# Minibinder design against Myosin-12

The target is Myosin-12 from *Dorcoceras hygrometricum*, possibly a single domain of the protein.

Target sequence: MADQTGDDEVFDFSNVEFTRDDLVTALNDMVKEYRKLYHSFEEAKAENMSLKSSSIESNSDEFEDIDILKTELSKLQAENEMMKDETSELKAEIEALNQLVSAWNHSSRVLHKLN

Starting binder sequence: SSSSSSSSSEEELLRIILRIARKLARRLGIMQALLENNGVESLEDVAEMAIENMEEAEAAKSILLQ

Co-folded model of the target and the binder:
């Protein structure tokens, strides 16, 4: 049987775990994680977890790490706007491609019947 | 062969979506770290970003499923 005695596939980029299914699974998992994150932020907001009653420790603990994370958050806000543009362009390209594929599938169905 | 005819277009699409996915994964980690360290001054802004990034992940997934 095809037991793949040529075990050099490890170096093939097309086989490196970047399949469509792998990306769908990863994105689906990220949707779930972002949804959980949203709910955690909403819960924290209702409990006022970020600010008041625990203010004794948070300001003097890992102040450099928190400042780095806040700087990264500010960059994320700007990058979110740019990413929306990139995704919109990609979505438009995919919609155009879908129309082409639909036309090919319609023609392919006709040719398939004629065979 | 028939599988090779679509491979370059699909590889380009997958590469673009992979780049988007990596950005989303990095942002997820940063926001989780901020939550865990109580480092978020405006929870409303971060919660809105979480929803926006969730929508981006859904959009990217939807593109792959078309």
């Amino acid at each position: 049987m095809a037991d793949q005695t040529g075990d050099d596939e490890v170096f093939d980029f097309s086989n490196v775990e970047f399949t469509r299914d792998d990306l769908v699974t990863a994105l689906n998992d990220m949707v779930k994680e972002y949804r959980k994150l949203y709910h955690s932020f909403e819960e924290a907001k209702a409990e006022n977890m970020s600010l008041k009653s625990s203010s004794i420790e948070s300001n003097s603990d890992e102040f450099e790490d928190i400042d780095i994370l806040k700087t990264e958050l500010s960059k994320l806000q700007a990058e979110n706007e740019m990413m929306k543009d990139e995704t919109s362009e990609l979505k438009a390209e995919i919609e155009a491609l879908n129309q082409l594929v639909s036309a090919w599938n319609h023609s392919s169905r006709v040719l398939h019947k004629l065979n | 062969s028939s599988s090779s005819s679509s491979s370059s277009s699909e590889e380009e699409l997958l590469r673009i979506i992979l780049r988007i996915a990596r950005k989303l994964a990095r942002r997820l980690g940063i926001m989780q770290a901020l939550l865990e360290n109580n480092g978020v001054e405006s929870l409303e802004d971060v919660a809105e970003m979480a929803i926006e990034n969730m929508e981006e992940a859904e959009a990217a997934k939807s593109i792959l499923l078309q």

All structures and effects described here are model predictions, and none has been tested experimentally.

## Design 1

The mutations are Leu13→Met/Leu28→Tyr/Glu56→Ile. In the binder's first helix, Leu13 touches target Leu90 and Ile94, and Leu28 touches target Glu33 and Tyr34. In its second helix, Glu56 meets target Met83, Lys84 and Thr87.

The predicted binding outlook is positive, and this design becomes the parent sequence. The pose shifts, bringing Met13 to target Leu97. Tyr28 adds a hydrogen bond to target Glu33 and reaches Leu37, while Ile56 lies against target Leu90, Lys91 and Ile94. Replacing a charge with a hydrocarbon plausibly suits that largely nonpolar patch, but no single mutation can take the credit.

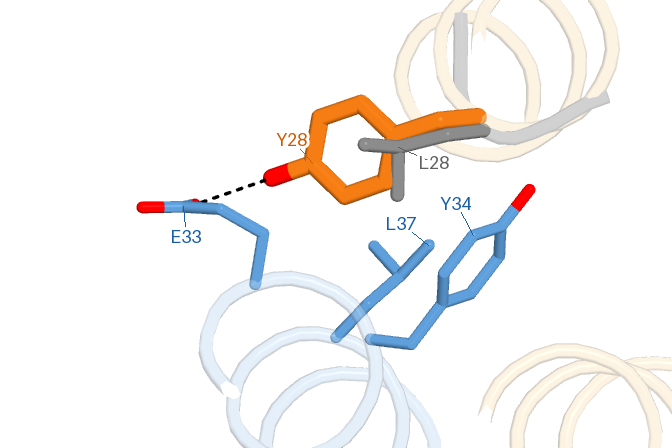
Leu28→Tyr beside target Glu33, Tyr34 and Leu37, with the old binder laid onto the new pose, the old side chain gray, the new one orange and target residues blue. Throughout, dashed lines are the polar contacts of just the one model drawn; the text counts only contacts that most of the models share.

## Design 2

Val40→Leu alters a binder loop residue that only grazes target Asn48.

The binder bearing it is predicted to perform like the parent sequence, which stays. Leu40 reaches target Phe41, and binder Met13 meets target Trp104, but neither contact brings an evident benefit.

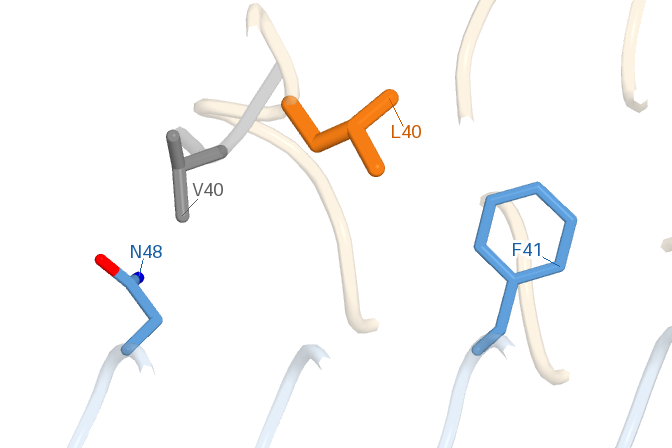
Val40→Leu with target Phe41 and Asn48.

## Design 3

This design carries Leu34→Val/Glu41→Arg/Ala47→Ile. Binder Leu34 contacts target Leu76 and Asn80, Glu41 in the loop skims target Gln77, and Ala47 rests on target Tyr38.

In silico, affinity is on par with the parent sequence, which is kept. Val34 trades target Asn80 for Phe41, Arg41 remains peripheral, and Ile47 extends to target Phe41, Glu42 and Lys45. There appears to be room at position 47, with no net reward for filling it in this combination.

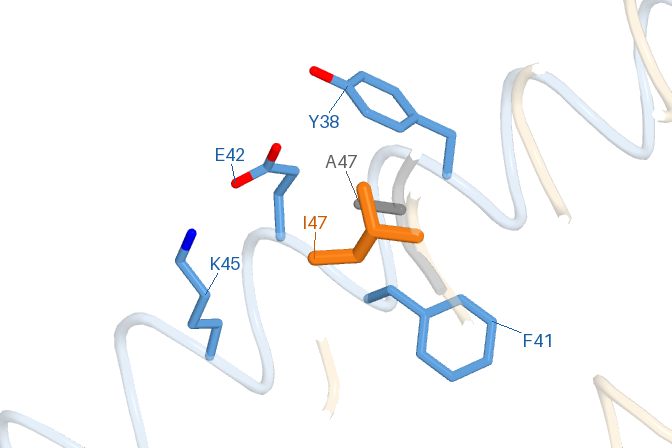
Ala47→Ile with target Tyr38, Phe41, Glu42 and Lys45.

## Design 4

The mutations are Tyr28→Phe/Gly39→His/Met54→Gln. Binder Tyr28 hydrogen-bonds to target Glu33, Gly39 brushes target Leu73 and Gln77, and Met54 lies along target Val31, Tyr34 and Arg35.

The design is predicted to bind no differently from the parent sequence and is set aside. Phe28 loses the side-chain hydrogen bond but keeps its neighbors and adds target Val10 and Phe11. His39 makes little contact, and Gln54 leaves target Tyr34. The ring at position 28 may matter more than its hydroxyl.

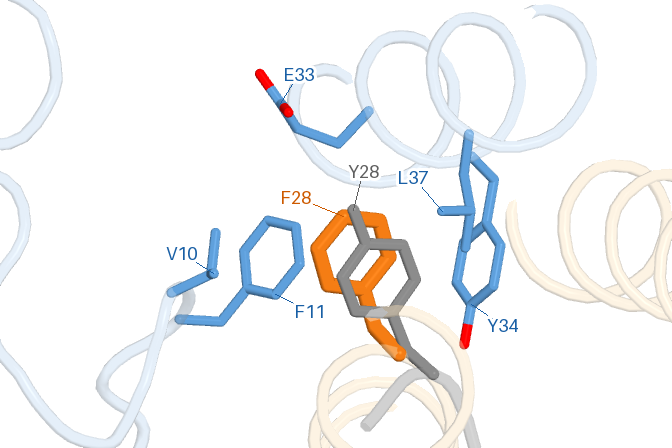
Tyr28→Phe with target Val10, Phe11, Glu33, Tyr34 and Leu37.

## Design 5

Leu64→Ile sits near the binder's C-terminus, where leucine touches target Leu23 and Val24 and shares a backbone hydrogen bond with target Arg20.

Introducing it is expected to leave binding intact, so the parent sequence stands. Ile64 preserves these interactions and also leans on target Arg20, suggesting that either branched shape fits.

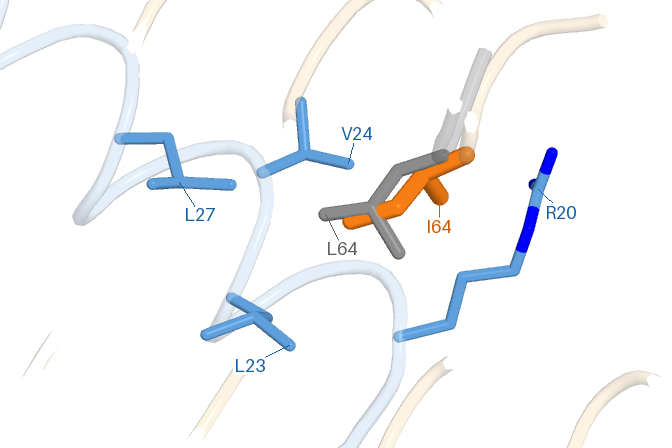
Leu64→Ile with target Arg20, Leu23, Val24 and Leu27.

## Design 6

Next comes Ile16→Leu/Leu35→Ala/Glu41→Lys. Binder Ile16 contacts target Leu97, Leu35 covers target Ser40 and Phe41, and Glu41 is just within reach of target Gln77.

Against the target, the prediction is no change, and the parent sequence remains. Leu16 and Lys41 keep the same partners, while Ala35 retains only target Phe41. The lost contact with target Ser40 seems dispensable.

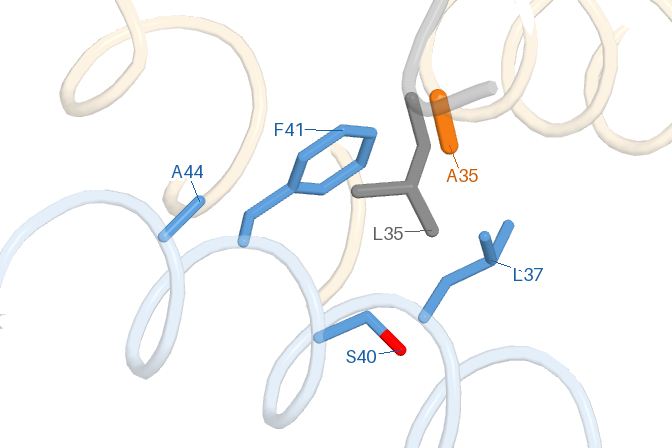
Leu35→Ala with target Leu37, Ser40, Phe41 and Ala44.

## Design 7

Arg27→Asn changes a well-connected residue in the binder's first helix. The arginine forms a salt bridge with target Glu86, hydrogen-bonds to target Thr87 and the Met83 backbone, and touches target Leu90.

The predicted outlook for binding is positive, and Asn27 joins the parent sequence. It contacts only target Met83. Elsewhere, binder Glu12 and Met13 meet target Trp104, and binder Met31 meets target Tyr34.

The contacts alone do not explain the gain, particularly as Met13 also reaches Trp104 in neutral designs. Perhaps confining a long, charged side chain costs more than its polar bonds repay, and a shorter one lets the helices settle.

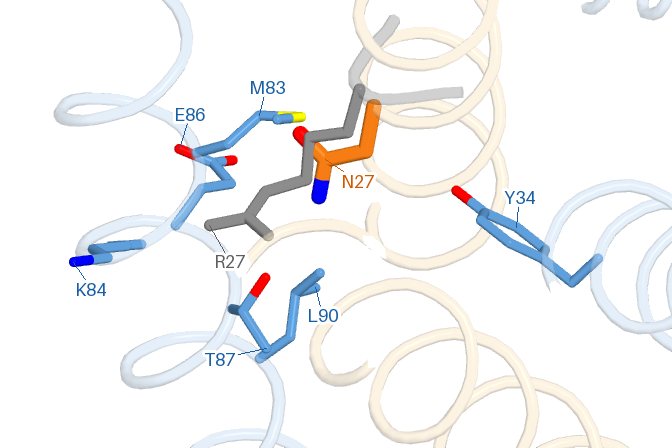
Arg27→Asn with target Tyr34, Met83, Lys84, Glu86, Thr87 and Leu90.

## Design 8

This design carries Ile30→Lys/Val40→Asp/Lys61→Arg. Binder Ile30 touches target Glu79 and Met83, and Val40 has no stable partner. Lys61 runs along target Val24 and Leu27 and hydrogen-bonds to Asn28.

The binder is predicted to match the parent sequence, which is retained. Lys30 keeps only target Met83, Asp40 grazes target Asn48, and Arg61 keeps target Leu27 and the hydrogen bond. Binder Asn27 and Leu34 also lose contacts, so this region appears forgiving.

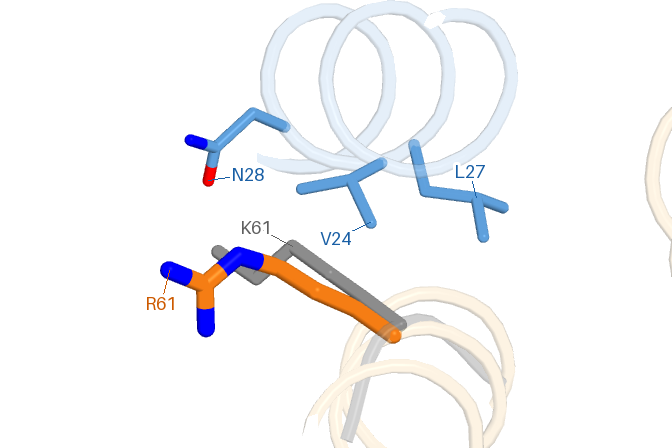
Lys61→Arg with target Val24, Leu27 and Asn28.

## Design 9

The mutations are Ser4→Glu/Glu12→Thr/Leu24→Ala. Binder Ser4 has no lasting target contact, and Glu12 touches target Trp104. Leu24 meets target Met30 and has a backbone hydrogen bond with target Tyr34.

Computed affinity is level with the parent sequence, so nothing carries forward. Glu4 stays free, Thr12 keeps its partner, and Ala24 preserves both interactions. Binder Ala50 and Ala57 now reach target Tyr34 and Met30 respectively, which may offset the smaller side chain.

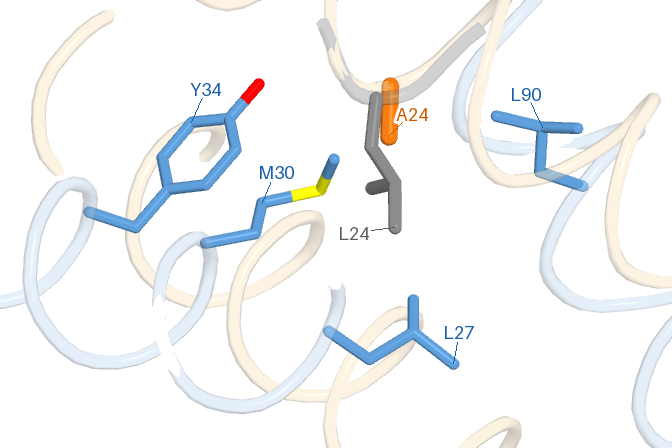
Leu24→Ala with target Leu27, Met30, Tyr34 and Leu90.

## Design 10

Ile56→Trp replaces the binder residue nestled against target Leu90, Lys91 and Ile94.

Carrying it, the binder is predicted to be weaker than the parent sequence, and Ile56 stays. Trp56 lies instead against target Asn80, Met83, Lys84 and Thr87, much as the original glutamate does. Salt bridges from binder Asp45 to target Lys84 and from binder Glu52 to target Lys91 disappear. The indole is probably too bulky for the isoleucine's site and disturbs how the helices align.

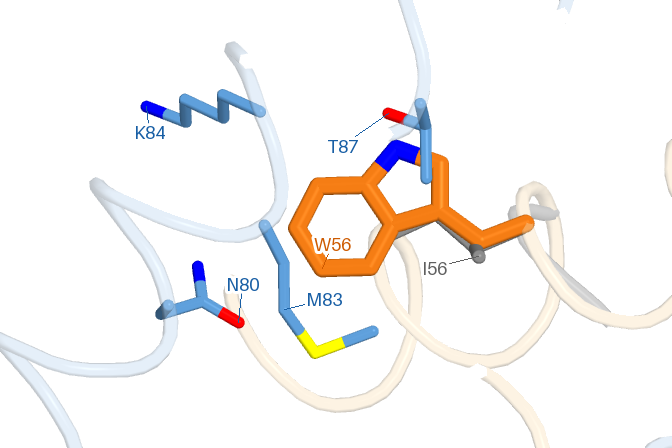
Ile56→Trp with target Asn80, Met83, Lys84 and Thr87, the old binder laid onto the new pose.

## Design 11

Here the mutations are Lys23→Arg/Val46→Gly/Ile51→Leu. Binder Lys23 forms salt bridges with target Glu86 and Glu93, Val46 contacts target Phe41, and Ile51 contacts target Tyr38.

Introducing them is predicted to leave binding unchanged, and the parent sequence holds. Arg23 adds a salt bridge to target Glu89, Gly46 nearly loses target Phe41, and Leu51 keeps target Tyr38. Either positive residue seems to suit the acidic patch, though gains and losses could cancel.

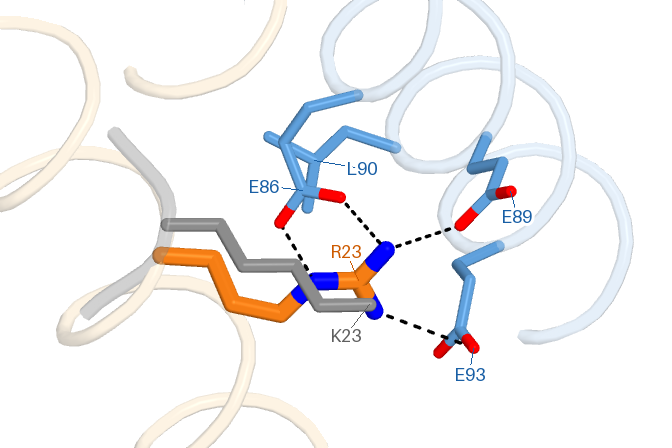
Lys23→Arg with target Glu86, Glu89, Leu90 and Glu93.

## Design 12

Asn27→Arg/Tyr28→Leu/Met54→Leu restores two starting residues and changes a third. Binder Asn27 touches target Met83; Tyr28 sits among target Phe11, Glu33, Tyr34 and Leu37; and Met54 meets target Val31, Tyr34 and Arg35.

The prediction is a regression from the parent sequence, so the design is dropped. Arg27 regains its polar bonds, and Leu54 keeps methionine's partners. Leu28 loses target Phe11, Leu37 and the hydrogen bond to Glu33. The decline agrees with design 7, and losing the ring may add to it, but the effects cannot be separated.

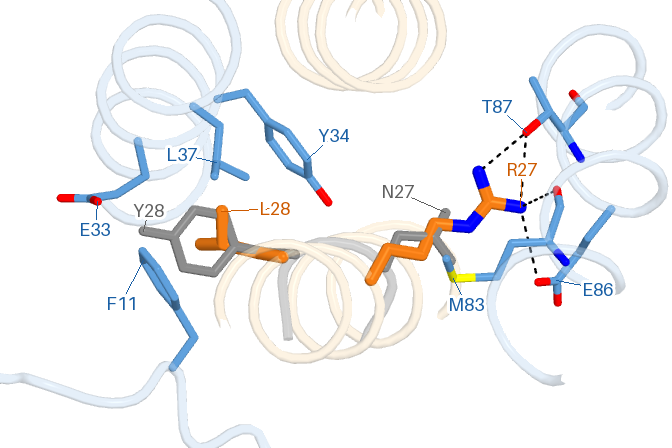
Tyr28→Leu and Asn27→Arg with target Phe11, Glu33, Tyr34, Leu37, Met83, Glu86 and Thr87.

## Design 13

This design carries Met13→Phe/Arg26→Lys/Ile56→Val. Binder Met13 rests on target Trp104, Arg26 skims target Met82, and Ile56 contacts target Leu90, Lys91 and Ile94.

The predicted binding outlook is negative, and the parent sequence is kept. Phe13 moves to target Leu97 and Val101, binder Glu12 also leaves Trp104, and Lys26 has no stable partner. Val56 keeps the same neighbors with a smaller side chain. Looser packing there or the release of target Trp104 could be responsible, but neither is isolated.

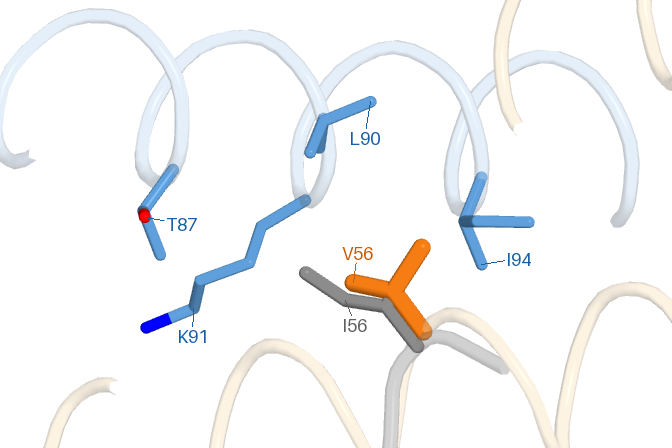
Ile56→Val with target Thr87, Leu90, Lys91 and Ile94.

## Design 14

The mutations are Asn38→Thr/Gly39→Phe/Leu43→Tyr. In the binder's loop, Asn38 and Gly39 brush target Asn48 and Leu73 respectively. Leu43 touches target Phe41, Ala44 and Lys45.

The binder is expected to perform like the parent sequence and does not replace it. Thr38 is free, Phe39 reaches target Leu76, and Tyr43 adds target Asn48, while binder Asp45 loses its salt bridge. The rings may be too exposed at this edge to contribute much.

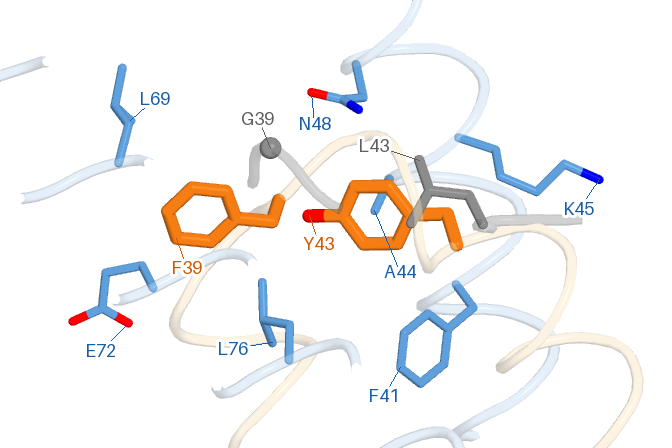
Leu43→Tyr and Gly39→Phe with target Phe41, Ala44, Lys45, Asn48, Leu69, Glu72 and Leu76.

## Design 15

Ala21→Phe enlarges a residue in the binder's first helix that touches Phe13 in a target loop.

In silico, affinity is on par with the parent sequence, and alanine stays. Phe21 adds target Phe11, Ala26, Leu27 and Met30, but binder Ala25 loses target Phe11 and Asp45 loses its salt bridge. The ring may partly displace existing packing.

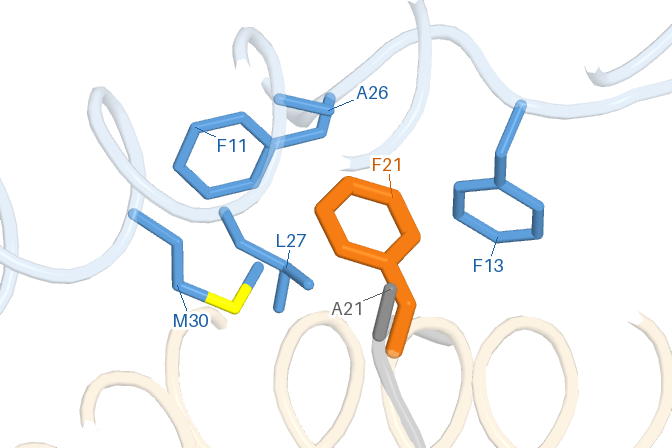
Ala21→Phe with target Phe11, Phe13, Ala26, Leu27 and Met30.

## Design 16

Ile16→Arg puts a charge where the binder contacts target Leu97.

Predicted binding is no different from that of the parent sequence, which remains. Arg16 still touches target Leu97 and forms a salt bridge with target Glu93, but binder Arg19 loses its own bridge to that glutamate. One ion pair seems simply to replace another.

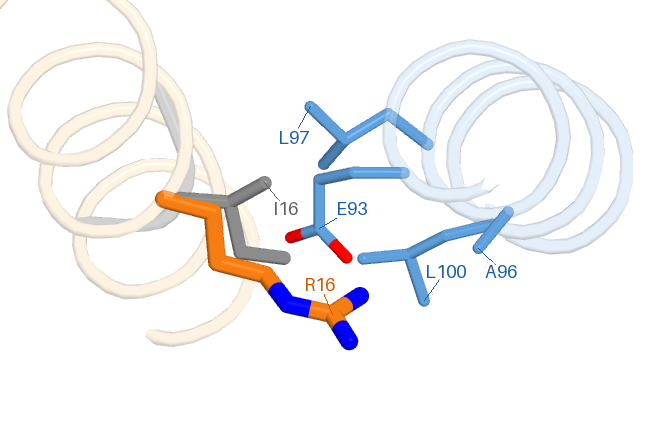
Ile16→Arg with target Glu93, Ala96, Leu97 and Leu100.

## Design 17

Glu41→Asp shortens a binder loop residue that grazes target Gln77.

Introducing it is expected to leave binding intact, and it is not adopted. Asp41 forms a salt bridge with target Lys52, probably worth little in a flexible, solvent-exposed loop.

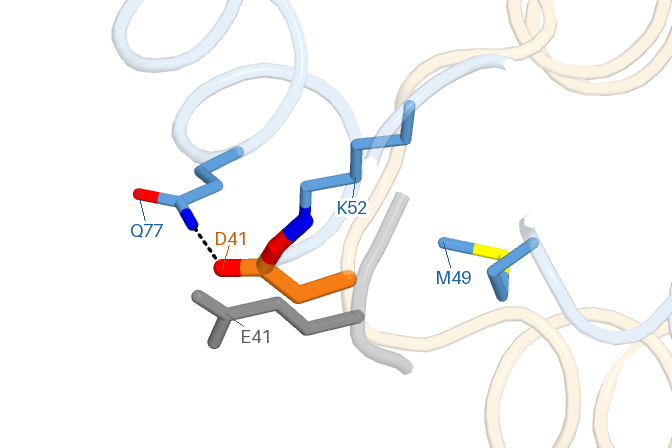
Glu41→Asp with target Met49, Lys52 and Gln77.

## Design 18

This design carries Ala21→Ile/Leu43→Ile/Met49→His. Binder Ala21 touches target Phe13; Leu43 meets target Phe41, Ala44 and Lys45; and Met49 lies against target Met83 and Lys84.

The prediction is no change from the parent sequence, which stands. Ile21 adds target Leu23, Leu27 and Met30, Ile43 trades target Phe41 for Asn48, and His49 keeps the same partners. As in design 15, filling the space at position 21 brings no apparent net gain.

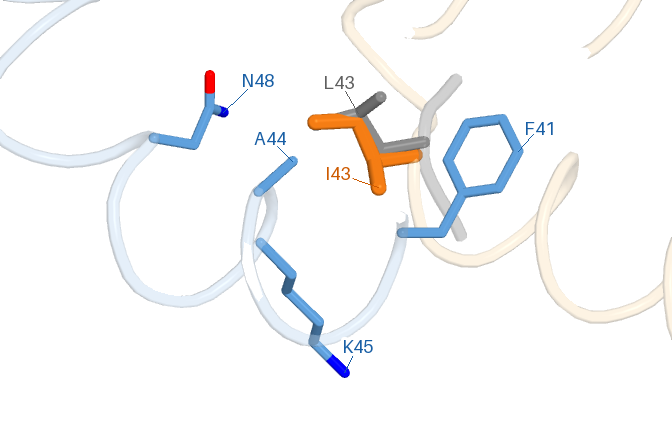
Leu43→Ile with target Phe41, Ala44, Lys45 and Asn48.

## The best design and what the target wants

Design 7 is best overall, carrying Leu13→Met/Arg27→Asn/Leu28→Tyr/Glu56→Ile. It is predicted to bind far better than the starting binder, with a confidently modelled interface.

Final binder sequence: SSSSSSSSSEEEMLRIILRIARKLARNYGIMQALLENNGVESLEDVAEMAIENMEIAEAAKSILLQ

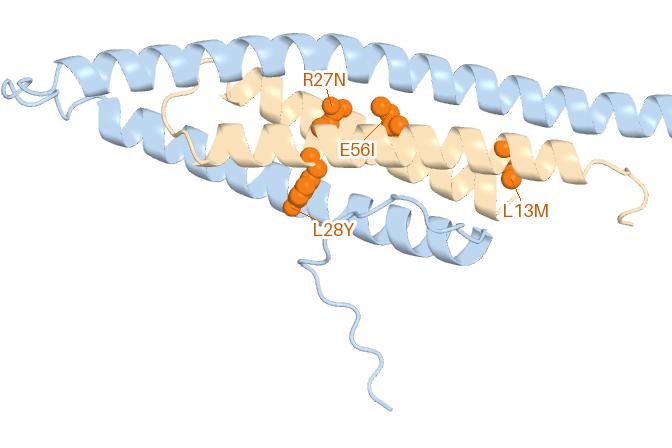
The whole final complex, with the target pale blue, the binder pale orange and side chains that differ from the start shown as orange spheres.

The predictions favor two binder helices that present mostly nonpolar side chains to two helical stretches of the target. Along one stretch, binder Leu14 and Leu64 cover target Leu23, Met54 covers Val31 and Tyr34, and Met31, Leu35 and Leu43 surround Phe41. Along the other, binder Ile20 and Ile56 cover target Leu90 and Ile94, while Met13 reaches Trp104.

The clearest preferences, each shown by a single mutation, are asparagine over arginine at binder position 27 and isoleucine over tryptophan at 56. With less certainty, the predictions favor an aromatic ring at 28 beside target Tyr34 and Leu37, and methionine at 13. Lysine or arginine at 23 complements target Glu86 and Glu93.

They argue against a long, charged residue at 27 and a bulky one at 56, and suggest caution with Leu28, Phe13 and Val56 in the binder, each part of a design with weaker predicted binding. Changes to binder loop positions 38 to 41, added bulk at 21 and extra surface salt bridges bring no predicted benefit in these designs.